# Stepwise changes to a minibinder against an SRPBCC family protein

The target is an SRPBCC family protein from Actinomycetes.

Target sequence: MPTNTALSRSIAIDATPAKVFAFVADPHNLPLWAPGAVQSVEPSGDAWIFHNGADARRVTVRTSEEHGTVDLLFGEGPGVFTRVIPNGTGAEYQFTLFFPEGSPQDALDAQSTVIAEELTTVRTLCENQ

Starting binder sequence: SLISLFKKKIEKAEDPEKFFNFFLKIVYKYAEGTFSEEDLEGLTEEEKEDAPEILKEAAKILLDRFSLRFILLELMDYYYKVRRRRRR

This is the structural model for those sequences.
Amino acid sequence: MPTNTALSRSIAIDATPAKVFAFVADPHNLPLWAPGAVQSVEPSGDAWIFHNGADARRVTVRTSEEHGTVDLLFGEGPGVFTRVIPNGTGAEYQFTLFFPEGSPQDALDAQSTVIAEELTTVRTLCENQ
Amino acid sequence: SLISLFKKKIEKAEDPEKFFNFFLKIVYKYAEGTFSEEDLEGLTEEEKEDAPEILKEAAKILLDRFSLRFILLELMDYYYKVRRRRRR
């Protein structure tokens, strides 16, 4: 199997790792920083339902506070993998999304820009209150 | 819908990876407002037949680059299902 193309971005946040983790690990916060992906969420058994307009999908949110990981797992696709890492007195938040090998550059460029904007929003919200 | 059109077309595609990449290209260029007549010039005859259908469905939902993450994940999930089924 060929290796997927990874888009991985990170951002330094002047807030404690515990504060950043608490924010990103709570799926109710996704509409605040990733509104293009998720407009609302609701618990569903051991998973979540993510809503975007009239569409909905079941997502497993796998977290580890010890390791700072927050992973979103979708069906057969690769998923979205994130991690909060201590960085001095603050945190580094990493976000990785995968595309199949050979994916069009337009898609990669667009999502790289969106990730950067999403991470900036996480920083803003975590540093302000 | 855009997702159901994708599912229908990719099930019939001889090369699902090529179709997936083509589909993503059309959708992302439309959503960013960068789609042009020049993008049609590079398409195969089959792709030229499919592109108008894709654009029509994208227009119905006022697709933009911020709304695409949900759609991308649905398309990727389905692409991997098709790819797995065809590996023999």
């Amino acid at each position: 199997m060929p290796t997927n193309t990874a888009l991985s971005r990170s951002i330094a946040i002047d807030a404690t790792p515990a504060k950043v983790f608490a924010f990103v690990a709570d799926p109710h916060n996704l509409p605040l920083w990733a509104p293009g992906a998720v407009q609302s969420v609701e618990p569903s058994g051991d998973a979540w339902i993510f809503h975007n307009g009239a569409d909905a999908r079941r997502v497993t949110v796998r977290t580890s506070e010890e390791h700072g990981t927050v992973d979103l797992l979708f069906g057969e696709g690769p998923g979205v993998f994130t991690r909060v890492i201590p960085n001095g007195t603050g945190a580094e938040y990493q976000f990785t999304l995968f595309f199949p090998e050979g994916s069009p550059q337009d898609a990669l460029d667009a999502q790289s820009t969106v990730i950067a904007e999403e991470l900036t929003t996480v920083r803003t919200l975590c540093e302000n209150q | 819908s855009l997702i159901s059109l994708f599912k229908k077309k990719i099930e019939k595609a001889e090369d699902p990876e090529k179709f997936f990449n083509f589909f993503l290209k059309i959708v992302y260029k439309y959503a960013e407002g960068t789609f042009s007549e020049e993008d049609l010039e590079g398409l195969t005859e089959e792709e030229k037949e499919d592109a108008p259908e894709i654009l029509k469905e994208a227009a119905k939902i006022l697709l933009d680059r911020f709304s695409l993450r949900f759609i991308l994940l649905e398309l990727m999930d389905y692409y991997y299902k098709v790819r797995r089924r065809r590996r023999r």

All structures and outcomes here are computed predictions, and none has been tested by experiment.

## 1. Y80L

Introduced into the starting binder, Y80L is a predicted setback for binding. Binder Y80, on helix 4, hydrogen bonds to target N4 and rests against target E76, G77, P78 and P100. Leucine has neither the broad ring nor the hydroxyl, which may account for the loss, although the variant cannot be placed on the target reliably enough to read its contacts.

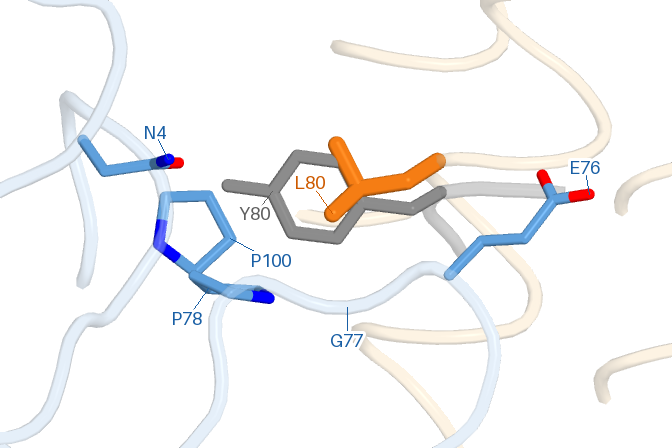
Y80L with target N4, E76, G77, P78 and P100, showing the old side chain in gray, the new one in orange and the target residues in blue. In every panel, a dashed line is a polar contact in that particular model; the text follows the consensus of the predictions, so the two can differ.

## 2. L24K

In comparison to the parent sequence, the binder carrying L24K shows a large loss of predicted affinity. Binder L24, on helix 2, lies against target P104, while the lysine variant has no dependable modelled placement. A charged side chain is plausibly a poor partner for the nonpolar proline ring.

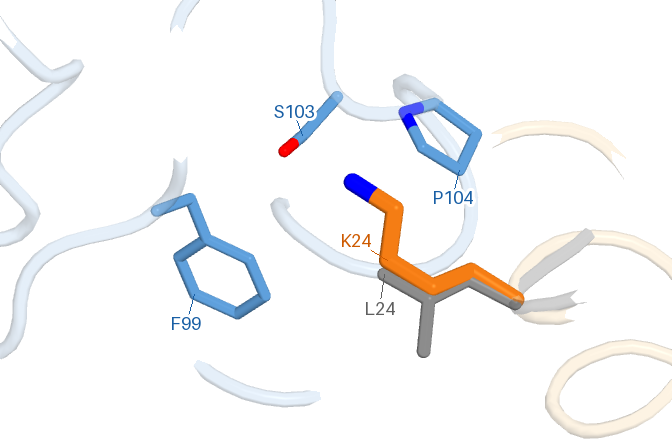
L24K laid onto the parent's pose, with target F99, S103 and P104.

## 3. I61K

If I61K is introduced into the binder, binding is expected to improve greatly. Binder I61, on helix 3, makes no lasting contact with the target. The longer lysine forms a salt bridge with target D55 and hydrogen bonds to both the backbone and side chain of target N52. These new polar contacts probably explain the gain.

Helix 2 also adjusts: binder L24 moves from target P104 to P100, binder Y28 gains a hydrogen bond to target S103, and binder N21 lets go of target G102 and P104. I61K is carried forward in the parent sequence.

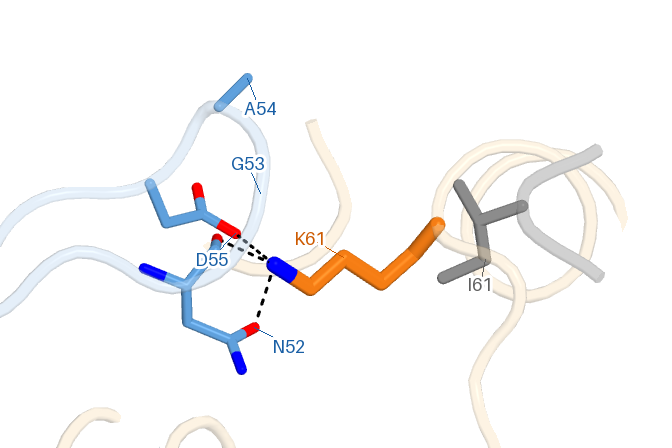
I61K with target N52, G53, A54 and D55.

## 4. R65P

Variant R65P is predicted to be affinity-lowering. Binder R65 sits in a loop, where it touches target V114, bonds through its backbone to target Q111 and forms a salt bridge with target E117. Proline keeps the V114 and Q111 contacts but has no charge to offer E117, which is the likely cost. Binder R83 also loses touch with target P2.

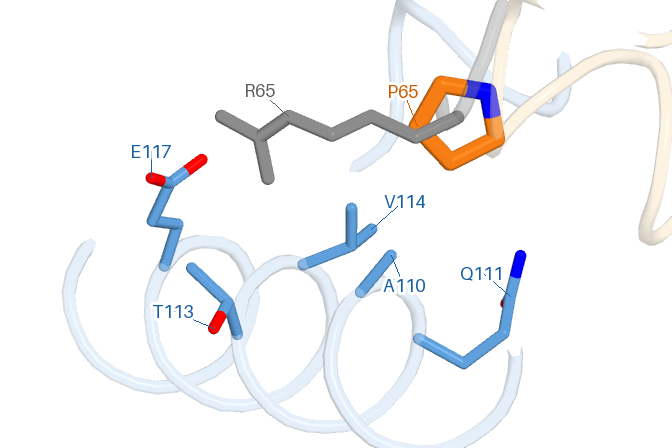
R65P with target Q111, V114 and E117.

## 5. R83L

For R83L, predicted binding is much lower. Binder R83, on helix 4, leans on target P2, whereas the shorter leucine finds no steady partner. The binder shifts on the target: its I3 leaves target D55, its L24 leaves target P100, and its Y28 trades the hydrogen bond to target S103 for packing against A110 and Q111. This wider movement may matter more than the local loss.

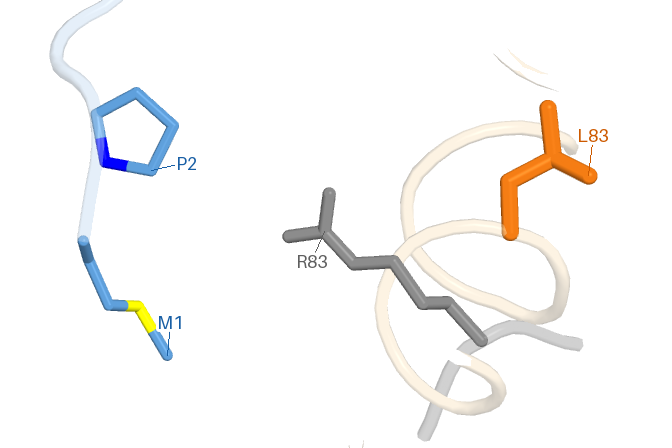
R83L with target M1 and P2.

## 6. R83K

The R83K variant's modelled affinity sinks far below that of the parent sequence. Lysine keeps the positive charge but only grazes target P2, where arginine makes a packing contact. Charge alone therefore seems insufficient in this parent, though so small a contact difference does not explain so large a drop.

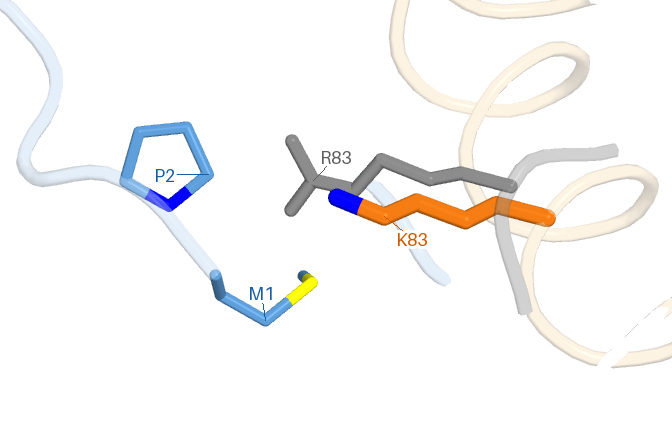
R83K with target M1 and P2.

## 7. F70Y

Introduced into this binder, F70Y is a major setback for predicted binding. Binder F70, on helix 4, nestles among target F50, N52, D55, A56 and R57. Tyrosine gains contact with target A37 and a hydrogen bond to the A56 backbone, but no longer packs against F50 or A56. Accommodating the hydroxyl appears to draw the ring away from its aromatic partner.

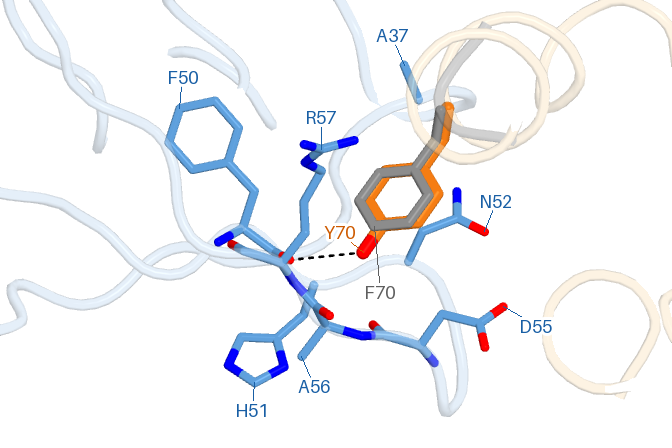
F70Y with target A37, F50, N52, D55, A56 and R57.

## 8. F70N

Compared with the parent sequence, the binder carrying F70N shows a large loss of computed affinity. Of the target residues surrounding the phenylalanine, the small, polar asparagine reaches only N52, probably leaving the site underfilled. Elsewhere, binder I3 loses target D55 and the helix 2 contacts rearrange.

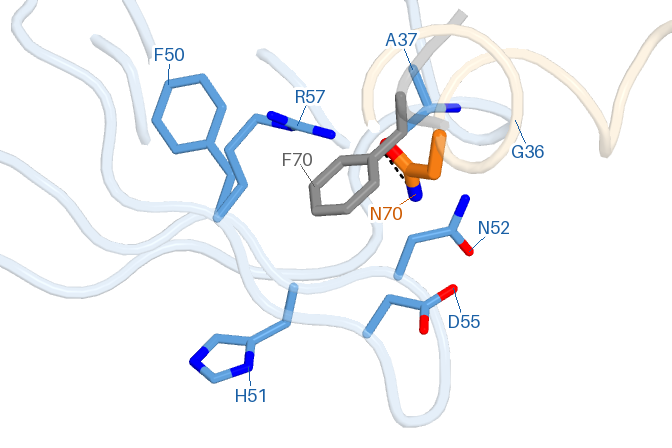
F70N with target F50, N52, D55 and R57.

## 9. I3N

If I3N is introduced, binding is predicted to weaken sharply. Binder I3, on helix 1, rests on target D55, while asparagine makes no consistent contact. Binder K61 also loses its hydrogen bonds to target N52, and binder F70 separates from target F50. This suggests that the isoleucine helps hold neighbouring interface side chains in place.

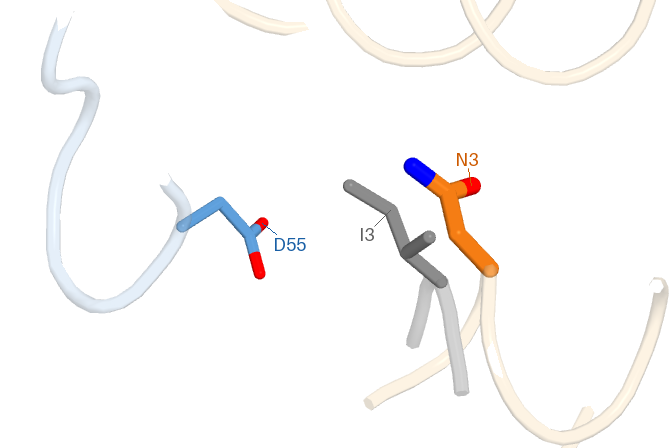
I3N with target D55.

## 10. E74L

Variant E74L is predicted to be strongly affinity-lowering. Binder E74, on helix 4, lies against target R57 and forms a salt bridge with it. Leucine preserves the packing but offers the charged arginine no polar partner, a likely reason for the drop. Binder I3, L24 and Y28 also lose their respective contacts with target D55, P100 and S103.

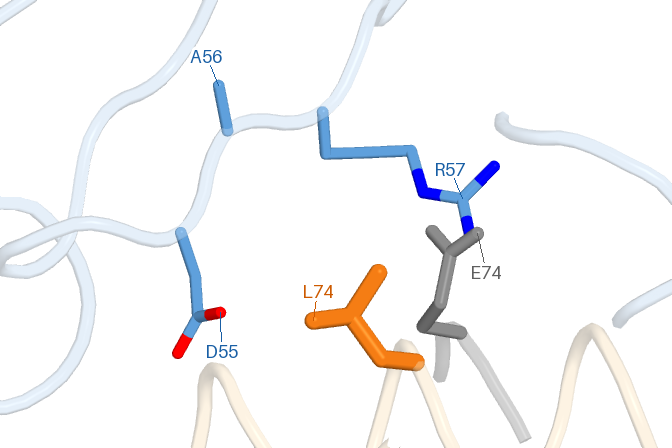
E74L with target D55, A56 and R57.

## 11. E74P

For E74P, computed binding is far lower. Proline still touches target R57, but the glutamate's salt bridge is gone, as is the one from binder D77 to the same arginine. Binder L73 also loses target V80. Besides being nonpolar, proline lacks a backbone NH and may distort helix 4.

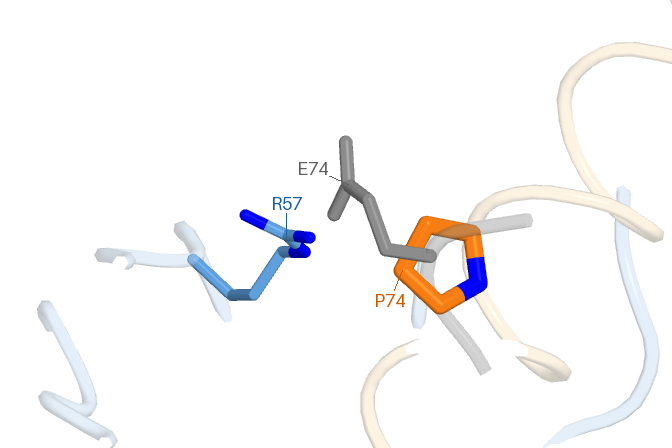
E74P with target R57.

## 12. P52L

The P52L variant's predicted affinity rises above that of the parent sequence. Neither proline nor leucine at this helix 3 position contacts the target steadily, so direct contacts do not explain the gain. Leucine may simply support the helix better.

Elsewhere, binder Y28 gains target F99 as binder M76 loses it, binder D77 loses a hydrogen bond to target G77, and binder R83 leaves target P2. The parent sequence becomes I61K+P52L.

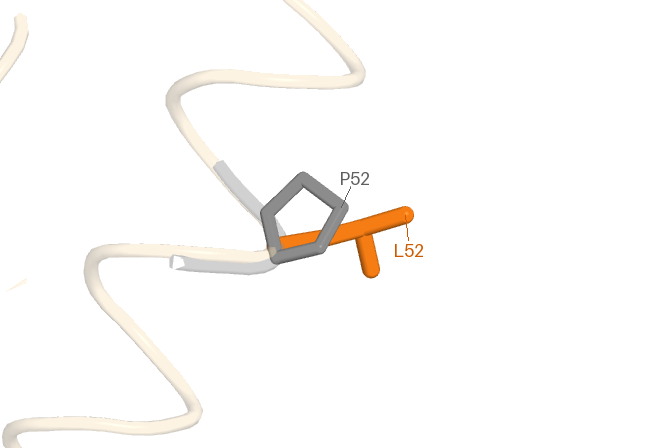
P52L, with no target residue near enough to be drawn.

## 13. K29R

Introduced into this binder, K29R is a setback for modelled binding. In the current parent, binder K29 on helix 2 has no stable target contact. Arginine forms a salt bridge with target D106, but binder L24 slides from target P100 to P104, and binder Y28 loses its packing against target F99 and its hydrogen bond to S103. The new bridge seems to come at the expense of a better seating of the helix.

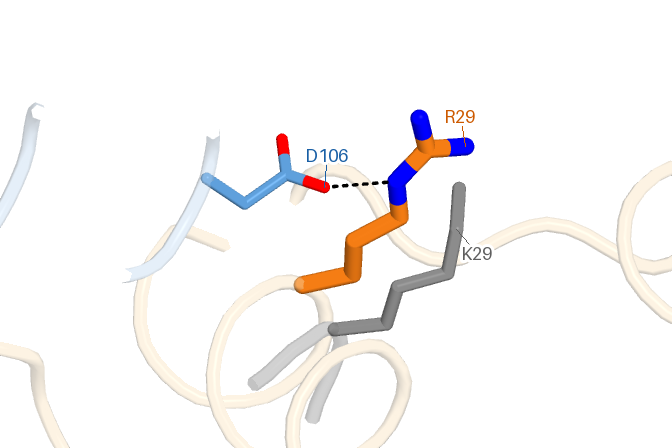
K29R with target D106.

## 14. R83L

In comparison to the parent sequence, now I61K+P52L, the binder carrying R83L shows about the same predicted affinity. Here binder R83 touches target M1, and leucine touches both M1 and P2. Binder E17 and N21 gain contacts with target E101, while binder Y28 loses target S103 and P104.

The same change is very costly in step 5, so its effect apparently depends on whether P52L is present. R83L is not carried forward.

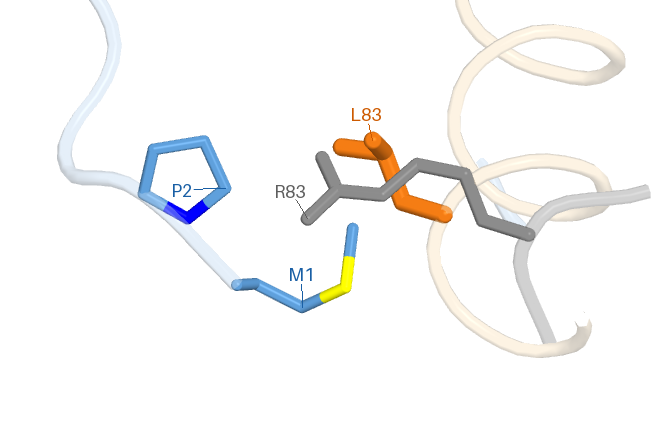
R83L with target M1 and P2.

## 15. E32F

If E32F is introduced, binding is expected to weaken. Binder E32, on helix 2, contacts target A107 and A110 and hydrogen bonds to the A107 backbone, despite lying near the negatively charged target D106. Phenylalanine removes that repulsion but keeps only the A110 contact, and binder Y28 loses target S103. The lost polar contacts may outweigh the relief.

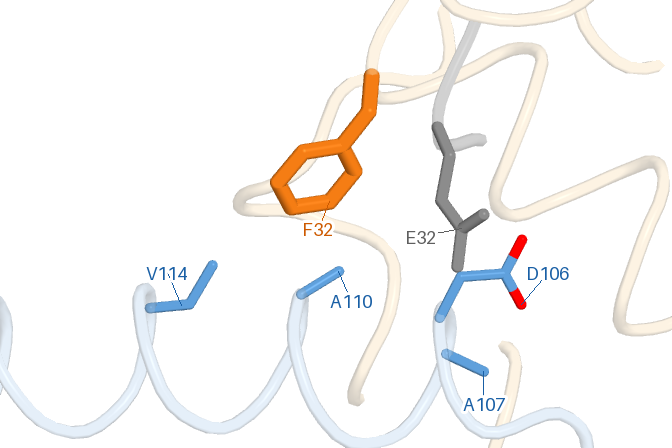
E32F with target D106, A107, A110 and V114.

## 16. M76E

Variant M76E is computed to be affinity-lowering. Binder M76, on helix 4, sits against target P78 and P100, and glutamate reaches the same residues. The likely difference is chemical, since a carboxylate gives up water beside these nonpolar rings and gains no charge partner. Binder L24 also leaves target P100, and binder Y28 loses target F99 and its hydrogen bond to S103.

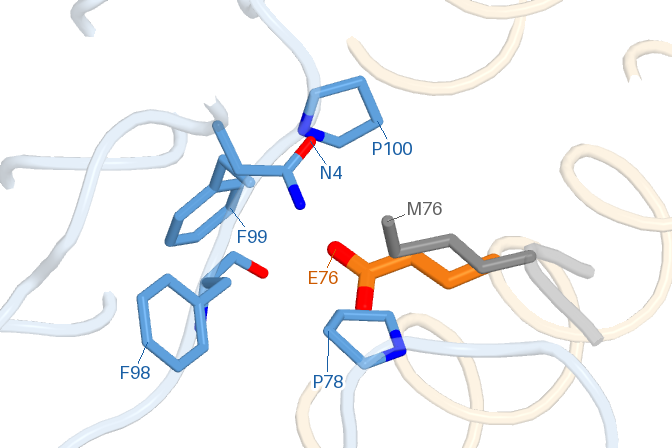
M76E with target P78, F98, F99 and P100.

## 17. F70H

For F70H, predicted binding is lower. Histidine stays against target N52 and D55 and adds a hydrogen bond to D55, but gives up the phenylalanine's packing with target F50, A56 and R57. Tyrosine, asparagine and histidine all lose F50 and all fare worse, which points to the value of that aromatic contact.

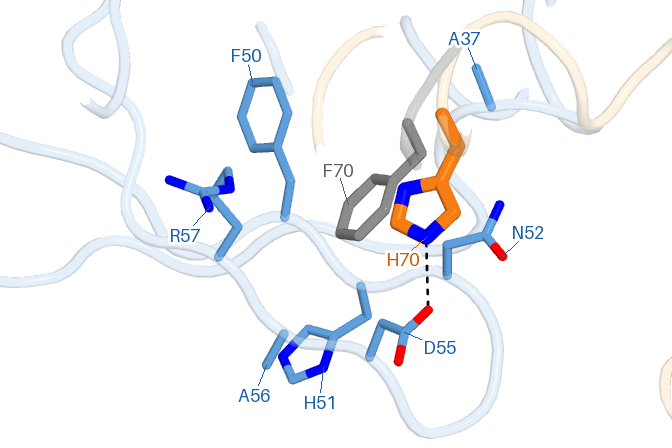
F70H with target F50, N52, D55, A56 and R57.

## 18. E74N

The E74N variant's affinity is predicted to rise above that of the parent sequence. Asparagine keeps the packing against target R57 and replaces the salt bridge with a hydrogen bond, while binder D77 still pairs with the arginine's charge. Nearby, binder R69 gains target F95 and binder L73 gains target G79 and L97, although some packing is lost, including that of binder F70 with target A56.

Taken with E74L and E74P, this suggests that the position needs a polar partner for target R57, but not necessarily a charged one. E74N is carried forward.

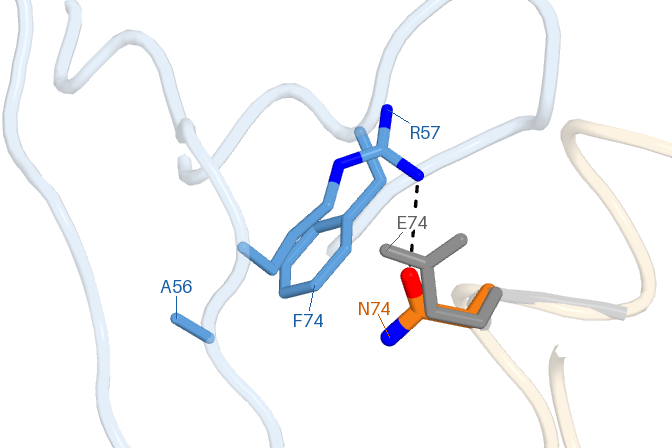
E74N with target A56, R57 and F74.

## The resulting design

The best design overall is I61K+P52L+E74N. It is predicted to bind far better than the starting binder, and its interface is modelled with confidence.

Final binder sequence: SLISLFKKKIEKAEDPEKFFNFFLKIVYKYAEGTFSEEDLEGLTEEEKEDALEILKEAAKKLLDRFSLRFILLNLMDYYYKVRRRRRR

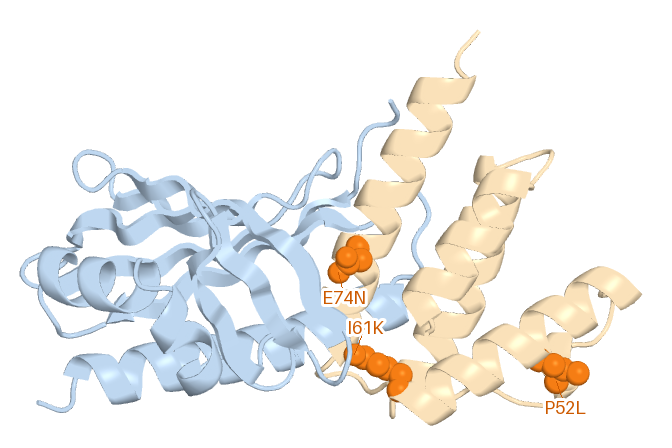
The whole final complex, with the target in pale blue, the binder in pale orange and the side chains that differ from the start as orange spheres.

## What this target wants from a binder

The predictions favor an interface centred on binder helix 4. Position 70 does best as phenylalanine, packed against target F50. Beside it, lysine at binder position 61 engages target N52 and D55, apparently supported by the hydrophobic binder I3. Target R57 is well served by a neutral hydrogen-bonding asparagine at binder position 74 together with the acidic binder D77. Near target P78, the predictions prefer the nonpolar binder M76 and the aromatic binder Y80, which also hydrogen bonds to target N4.

Around this centre, they favor the positive binder R65 opposite target E117, and a helix 2 seated with the nonpolar L24 on target P100, Y28 on target F99 and S103, and E32 bonded to the backbone of target A107. Away from the interface, leucine is preferred to proline at binder position 52. Arginine is the safer choice at binder position 83, where leucine is tolerated only in the parent containing P52L.

The changes to avoid are charges against the target's prolines (L24K, M76E), nonpolar replacements that remove a polar contact (E32F, R65P, E74L, E74P, Y80L) and more polar substitutes for binder I3 or F70. An added hydrogen bond or salt bridge does not ensure a predicted gain: F70Y, F70H and K29R each add one, disturb existing packing and fare worse.